Designing a nanobody against Candida albicans ribosomal protein eL22

A tryptophan in a loop is the most distinctive residue of the site considered here. It belongs to the target, protein eL22 of the large ribosomal subunit of Candida albicans, and the binder is a nanobody (VHH). All structures and outcomes below are computed predictions, and none has been tested by experiment.

Target sequence: MAPVTSKKSKSVKKFVVDVAAPVENDVFDQESYVKYLVEHVKVDGIVGNLGNDISITAESDNKVVVVVSGNGSFSGKYLKYLTKKYLKKNQIRDWIRFVSVKQNQYKLQFYAVAEDDEEEEDEE

Starting nanobody: QLQLVESGGGLVQAGGSMRLSCAASGSISNYVMGWHRQAPGKQRELVAAILGKKTEYDDSVKGRFTISRDNTKNTVYLQMNSLKVEDTAVYYCARYESPRTGDYYWGQGTQVTVSS

Here is the predicted structure of the unmutated complex.
Amino acid sequence: MAPVTSKKSKSVKKFVVDVAAPVENDVFDQESYVKYLVEHVKVDGIVGNLGNDISITAESDNKVVVVVSGNGSFSGKYLKYLTKKYLKKNQIRDWIRFVSVKQNQYKLQFYAVAEDDEEEEDEE
Amino acid sequence: QLQLVESGGGLVQAGGSMRLSCAASGSISNYVMGWHRQAPGKQRELVAAILGKKTEYDDSVKGRFTISRDNTKNTVYLQMNSLKVEDTAVYYCARYESPRTGDYYWGQGTQVTVSS
Repeated sequence: MAPVTSKKSKSVKKFVVDVAAPVENDVFDQESYVKYLVEHVKVDGIVGNLGNDISITAESDNKVVVVVSGNGSFSGKYLKYLTKKYLKKNQIRDWIRFVSVKQNQYKLQFYAVAEDDEEEEDEE
Repeated sequence: QLQLVESGGGLVQAGGSMRLSCAASGSISNYVMGWHRQAPGKQRELVAAILGKKTEYDDSVKGRFTISRDNTKNTVYLQMNSLKVEDTAVYYCARYESPRTGDYYWGQGTQVTVSS
């Protein structure tokens, strides 16, 4: 007898990146970061087309918000990966780290000069 | 190769002020720039660092020294106020390549002497 139920619908996920520290210090452009994310997030193997399932916005208080509905392939690890690539492209990765504040909430934080913090490695 | 040239050092009376400059032969944008000093018989120590508008100071100079930069001139400054005899040292400009590996470009240094 075949099951009556189908796949459960995916819940909406919200990710927040607080970029206040580097923006306030003139080393990070919030709108450029949003543009980078929009252009580099893959949906069904295709970059540059978020469709209706992913929304990426620059919001007040120096926060970047990613809202994901339907498809559950987007993760905090993926957001961290793209963010680190953006920081490297803009030649500031060694000075700014991406840290988790709580589930799906992150911030960009400066390293202290001469501080040697362990970084997490990400692979695709 | 990047070259850093310091200027502005010399002799000053205690309580006085002095401004050091560091001219870079290349871009300083998005790099940490710093001032270090080495007093006789001591190790070279960080005085101040800057990335964008973000600044960091050694506690001994906080409130008296101000690091700043002009990216269009590729120049970093150190304004030193309320100078003390213990501020006497050779002051070195640096561009930090990585905070974790300690790769730096260094200038040749400029002597600052504070007399009582």

Residues are numbered sequentially along each chain, without an antibody numbering scheme, and the target's tryptophan is W95. Each variant adds mutations to the best nanobody so far, called the reference, and is compared with it. The first reference is the starting design, which cannot be placed reliably on the target.

1. The first variant combines G52K and K54R in CDR2 with P99L in CDR3. No contacts can be assigned to the original residues. Predicted binding is unchanged. The variant has no dependable placement either, so the longer side chains cannot be tied to any part of the target.

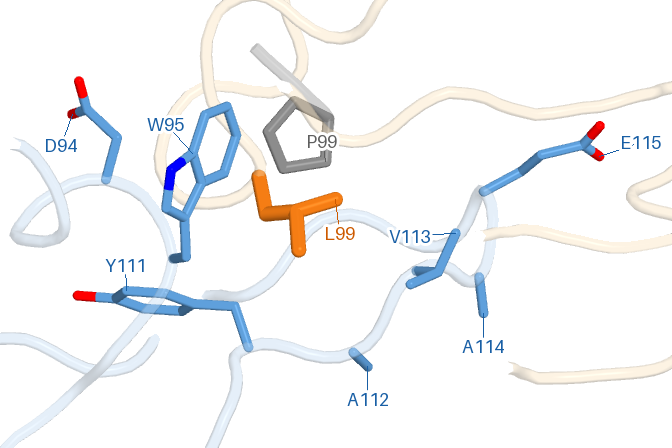
P99L near target D94, W95 and Y111 to E115, with the old side chain in gray, the new one in orange and target residues in blue. These views use one predicted model apiece and draw its polar contacts as dashes; some don't hold up in repeat predictions, and the text doesn't count them.

2. S98W replaces a small polar CDR3 residue, whose partners are unknown, with the largest aromatic side chain. The mutation is predicted to weaken binding. The nanobody's position remains uncertain, leaving no contacts to explain the loss.

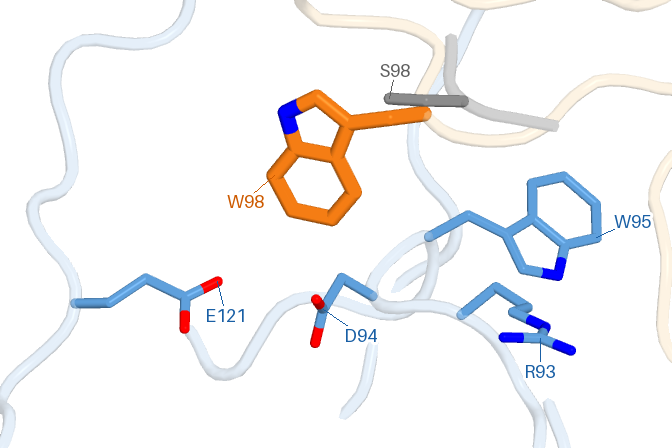
S98W with target R93, D94, W95 and E121.

3. K54Y exchanges a flexible, positive CDR2 residue, also without defined partners, for an aromatic one. Predicted binding stays about level, and no clear binding mode emerges.

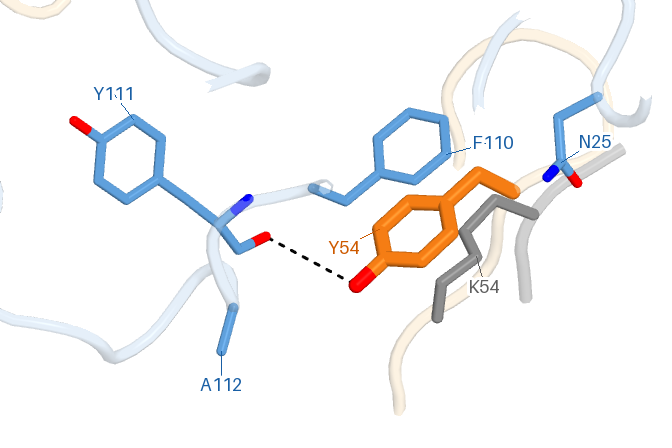
K54Y with target N25, F110, Y111 and A112.

4. K54I turns the same lysine into a branched hydrophobic residue. Predicted binding is reduced, and the placement is still unresolved. Since tyrosine also removes the charge and is tolerated, loss of charge alone is an unlikely cause.

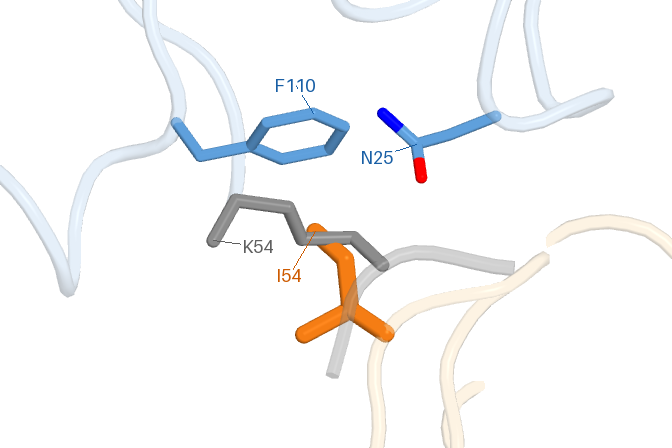
K54I beside target N25 and F110.

5. V32Y enlarges a CDR1 valine that has no assignable contacts. The modelled interface improves slightly, and this variant becomes the reference. The nanobody now takes a defined position, with its Y32 against target W95 and V113. The ring probably reaches hydrophobic surface that valine is too short to cover.

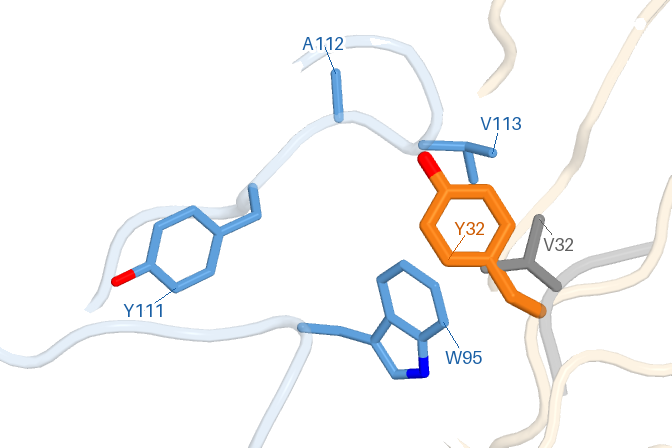
V32Y with target W95, Y111, A112 and V113.

6. G52S adds a hydroxyl side chain in CDR2, where the glycine only grazes target N25 and V27. Predicted binding is essentially the same. Binder S52 hydrogen bonds to the backbone of target N25, and binder K53 trades its backbone bond with N25 for a bond to the backbone of target E24. Binder L51, however, leaves target W95 and F110, so polar gains may be offset by lost packing.

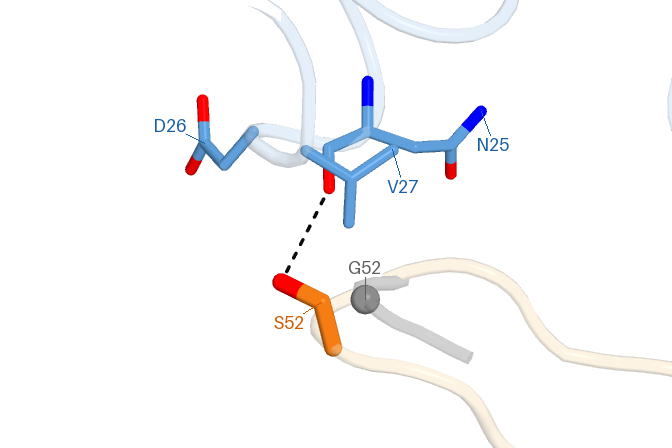
G52S next to target N25, D26 and V27.

7. Y32I puts an aliphatic residue in place of the CDR1 ring that rests on target W95 and V113. The modelled interface deteriorates, and the nanobody loses its defined position. Hydrophobicity alone seems insufficient to hold it there, and the reach or flat face of the ring may matter.

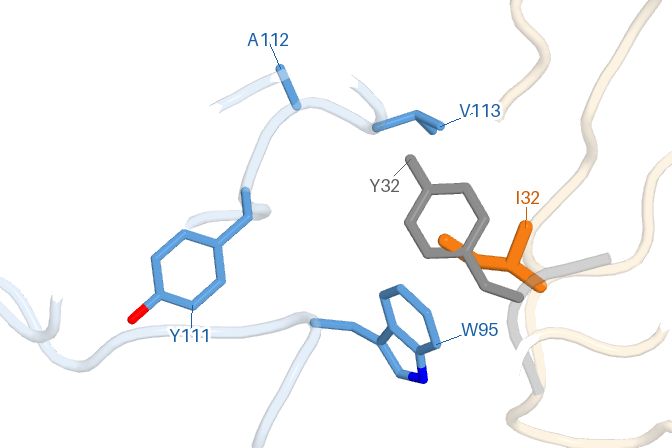
Y32I with target W95 and Y111 to V113.

8. This variant combines Y32V, K54F and Y104R. In the reference, binder Y32 contacts target W95 and V113, while binder K54 lies against target N25 and F110 and bonds to N25 through its backbone. Y104, in CDR3, has no consistent partner. There is little change in predicted binding. The placement becomes uncertain, so any compensation among the mutations cannot be traced.

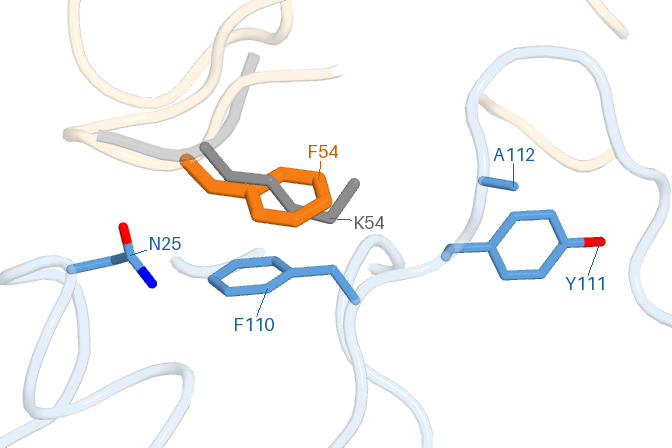
K54F with target N25, F110, Y111 and A112.

9. Y96A removes a CDR3 ring that, like binder Y32, sits against target W95 and V113. This is predicted to weaken binding, and no reliable placement survives. At this stage both tyrosines appear to help seat the nanobody on that hydrophobic patch.

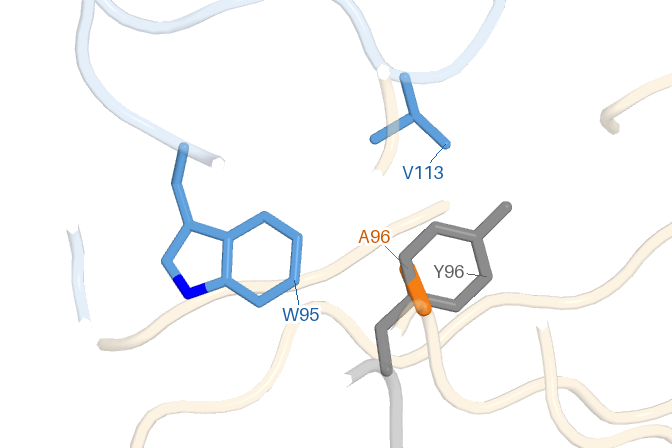
Y96A beside target W95 and V113.

10. Y32P and K54F replace the CDR1 contact with target W95 and V113 and the CDR2 contact with target N25 and F110. Predicted binding holds about steady, although the complex is no longer well defined. Contacts do not explain why this pair is tolerated when Y32I is not.

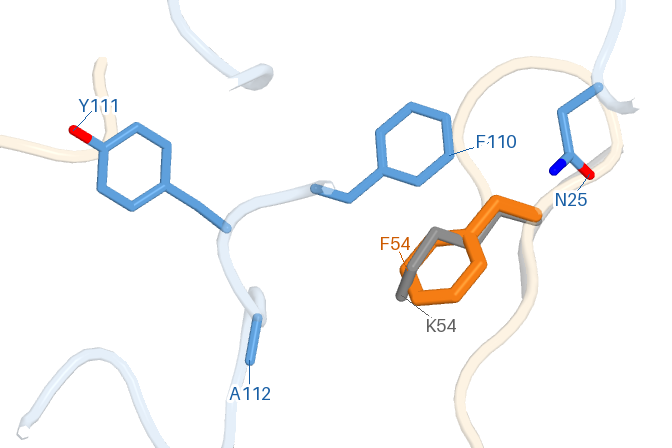
K54F near target N25 and F110 to A112.

11. N30G, Y32V and K54F alter those same positions and also remove a CDR1 asparagine side chain that touches target I92. Together they reduce predicted binding. The nanobody has no trustworthy position, and this variant alone cannot assign the loss to any one mutation.

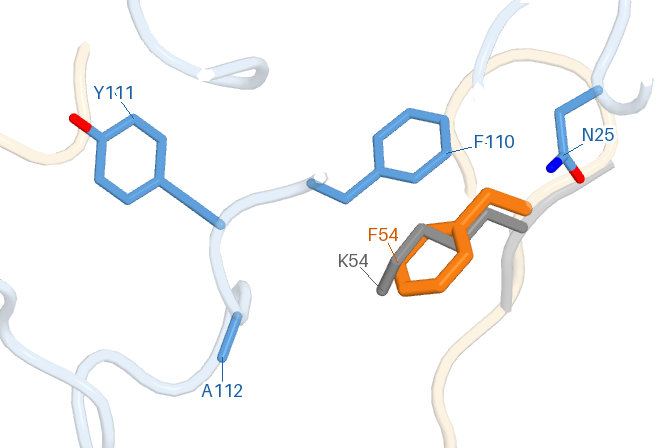
K54F shown with target N25, F110, Y111 and A112.

12. N30G and Y32V change the CDR1 residues that meet target I92, W95 and V113, this time leaving binder K54 intact. Predicted binding is about unchanged, with the placement again unclear. Comparison with variant 11 suggests that K54F carries a cost in this background, though variants 8 and 10 tolerate it.

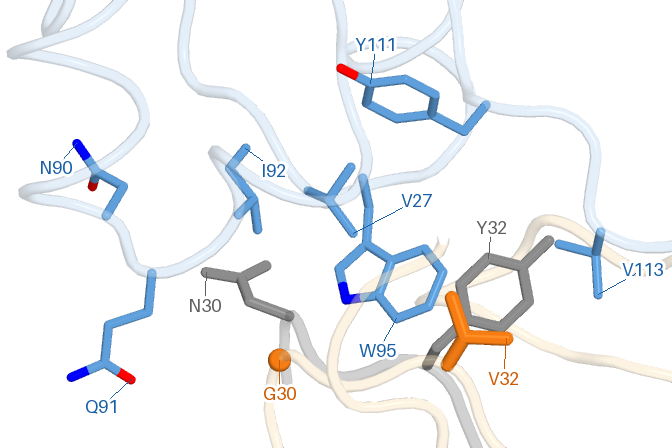
Y32V and N30G with target V27, I92, W95, Y111 and V113.

13. N30Y places a large ring at the CDR1 position that touches target I92. The modelled interface is neither better nor worse. Binder Y30 spreads over target V27, Q91 and I92, binder Y31 hydrogen bonds to target R93, and binder Y32 bonds to the backbone of target Y111. Binder L51 and P99 lose their packing against target W95 and D94, respectively, which may cancel the gains.

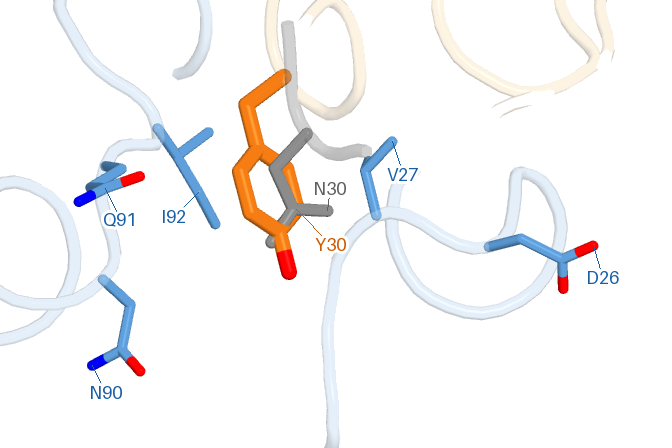
N30Y with target D26, V27, N90, Q91 and I92.

14. K54Q neutralizes the CDR2 lysine beside target N25 and F110, and R100K swaps a CDR3 arginine lying near the similarly charged target R93. Predicted binding hardly moves, and the variant cannot be positioned with confidence. Lysine keeps the positive charge, so it would not be expected to remove any repulsion.

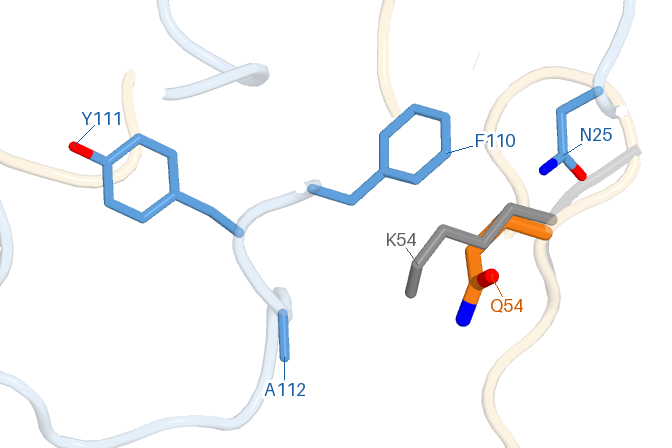
K54Q with target N25, F110, Y111 and A112.

15. G52K and G102R give long, positive side chains to two glycines. Binder G52 brushes target N25 and V27, while G102 in CDR3 has no regular contact. Predicted binding is improved, and both mutations join V32Y in the reference. The nanobody shifts: its K52 lies along target D26 and V27 and hydrogen bonds to the D26 backbone, while its R102 skims target A114, E115, D116 and E118. Binder L46, S98 and P99 gain packing against target A114, D94 and V113, respectively, as binder K53 leaves target N25 and binder Y96 leaves target W95. Both new charges are near acidic residues, which plausibly helps, but their contributions cannot be separated.

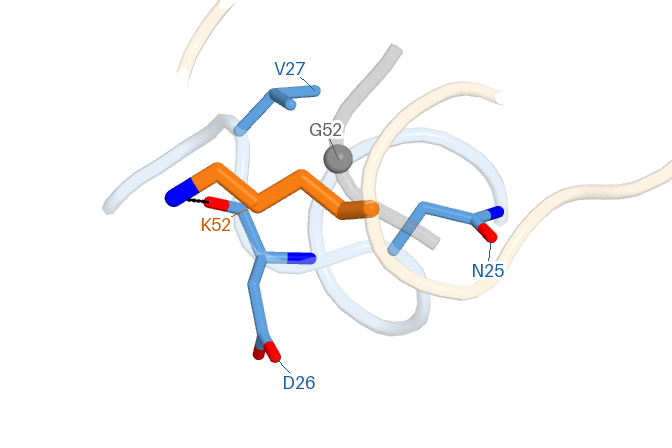
G52K next to target N25, D26 and V27.

16. N30G, K54R and P99L change one residue in each CDR. Binder N30 is now in marginal contact with target W95, binder K54 meets target N25 and F110, and binder P99 rests on target W95 and V113. The modelled interface improves, and all three mutations are carried forward. Binder G30 and R54 make much the same contacts as their predecessors. Binder L99 keeps the proline's partners, reaches target Y111 and forms a hydrogen bond between its backbone and that of target D94. Binder A49 and E56 also settle against target V113, and binder R102 bonds to the backbone of target A112. The contacts point toward position 99, but this variant does not isolate it.

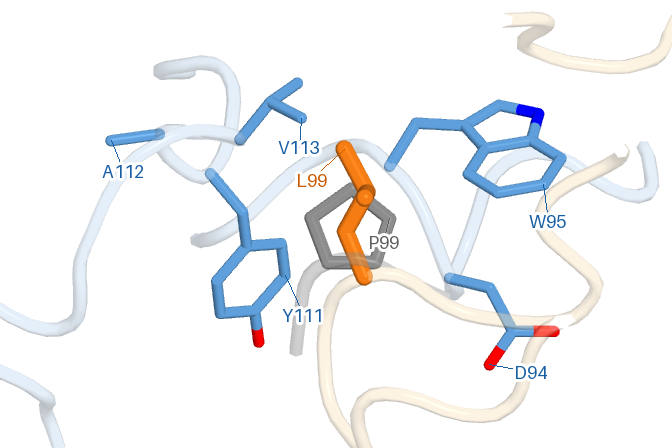
P99L with target D94, W95, Y111, A112 and V113.

17. L51F substitutes an aromatic ring for a CDR2 leucine that contacts target V27 and W95. It is predicted to strengthen binding and enters the reference. Binder F51 keeps those partners and adds target F110, which binder Y32 now touches too. Binder K52 and K53 lose packing against target D26, and K52 loses its hydrogen bond there. Fuller coverage of the aromatic patch seems to outweigh those losses.

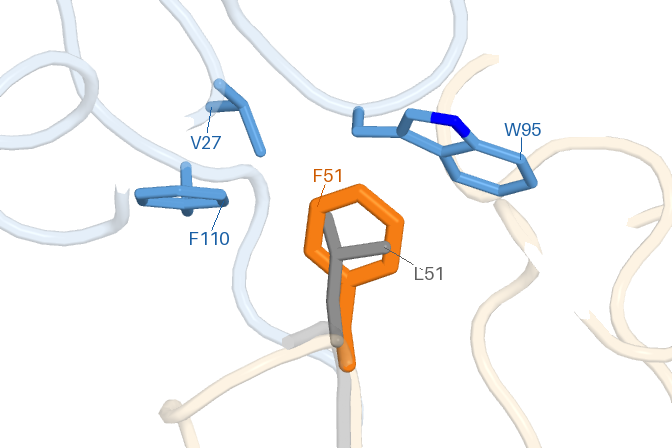
L51F among target V27, W95 and F110.

18. L99P restores the original CDR3 proline, replacing a leucine that packs against target W95, Y111 and V113 and shares a backbone hydrogen bond with target D94. Predicted binding is sharply reduced. Binder P99 touches target D94, W95 and V113, but the hydrogen bond and the Y111 contact are gone. Binder Y31 also loses target W95, and binder Y32 loses target F110 and V113. Proline has no backbone NH to donate and restricts the loop's shape, which probably explains the damage. This reversal isolates the value of leucine here, though variant 1 suggests that it depends on the surrounding interface.

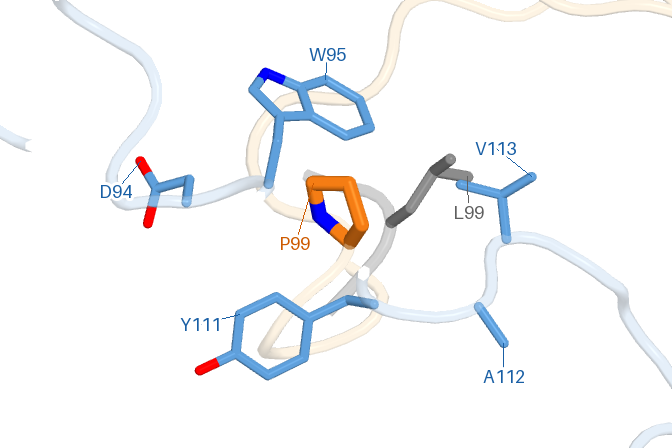
L99P with target D94, W95 and Y111 to V113.

19. Y31V, A49Y and F51I redistribute aromatic rings across CDR1 and CDR2. In the reference, binder Y31 touches target W95, binder A49 touches target V113, and binder F51 spans target V27, W95 and F110. The modelled interface deteriorates. Binder V31 has no lasting contact, binder Y49 still meets V113, and binder I51 lies against target N25 and F110. Contacts with target D26 return, but binder Y32, L46 and R54 lose packing. Uncovering W95 is a likely cause, although the added bulk at position 49 could also contribute.

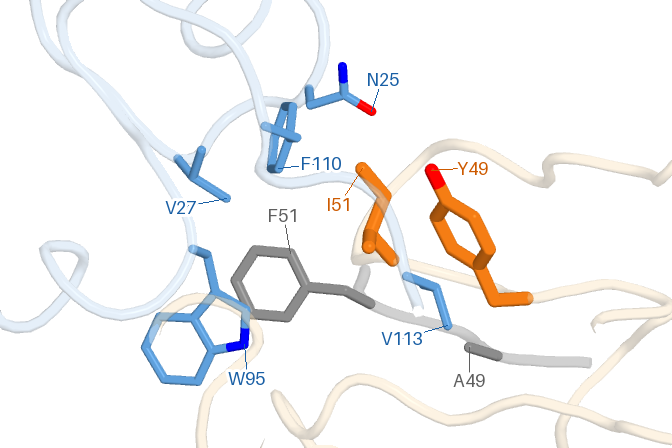
F51I and A49Y with target N25, V27, W95, F110 and V113.

The best design overall is variant 17, which carries N30G, V32Y, L51F, G52K, K54R, P99L and G102R. Its predicted binding is greatly improved over the start, and its interface is modelled with moderate confidence.

Final nanobody: QLQLVESGGGLVQAGGSMRLSCAASGSISGYYMGWHRQAPGKQRELVAAIFKKRTEYDDSVKGRFTISRDNTKNTVYLQMNSLKVEDTAVYYCARYESLRTRDYYWGQGTQVTVSS

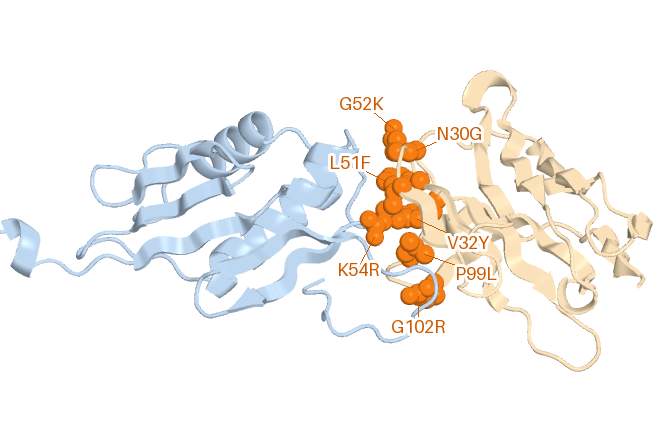
The final complex, with the target in pale blue, the binder in pale orange and side chains that differ from the start as orange spheres.

The predictions favor a binder that covers target W95 and the hydrophobic surface formed by V27, F110, Y111 and V113. Aromatic side chains suit binder positions 32 and 51, with Y31 adding to the cover of W95. Binder A49, E56, Y96 and framework L46 gather around target V113. At binder position 99 the preference is for leucine, which offers both hydrophobic packing and a backbone free to pair with target D94.

Around this core, the predictions favor polar and positive residues facing the target's acidic loops. In the final model, binder K53 forms a salt bridge with target D26, binder S98 and R100 engage target D94, and binder R102 bonds to the backbone of target A112 and V113. Binder K52 and R102 are supported only as a pair, and R100 remains close to the like charges of target K88 and R93. The changes to avoid are proline at binder position 99, isoleucine at 32 and, judging from an earlier reference, alanine at 96. New contacts at the rim bring no predicted gain in the variants where they come at the cost of position 51's packing against target W95.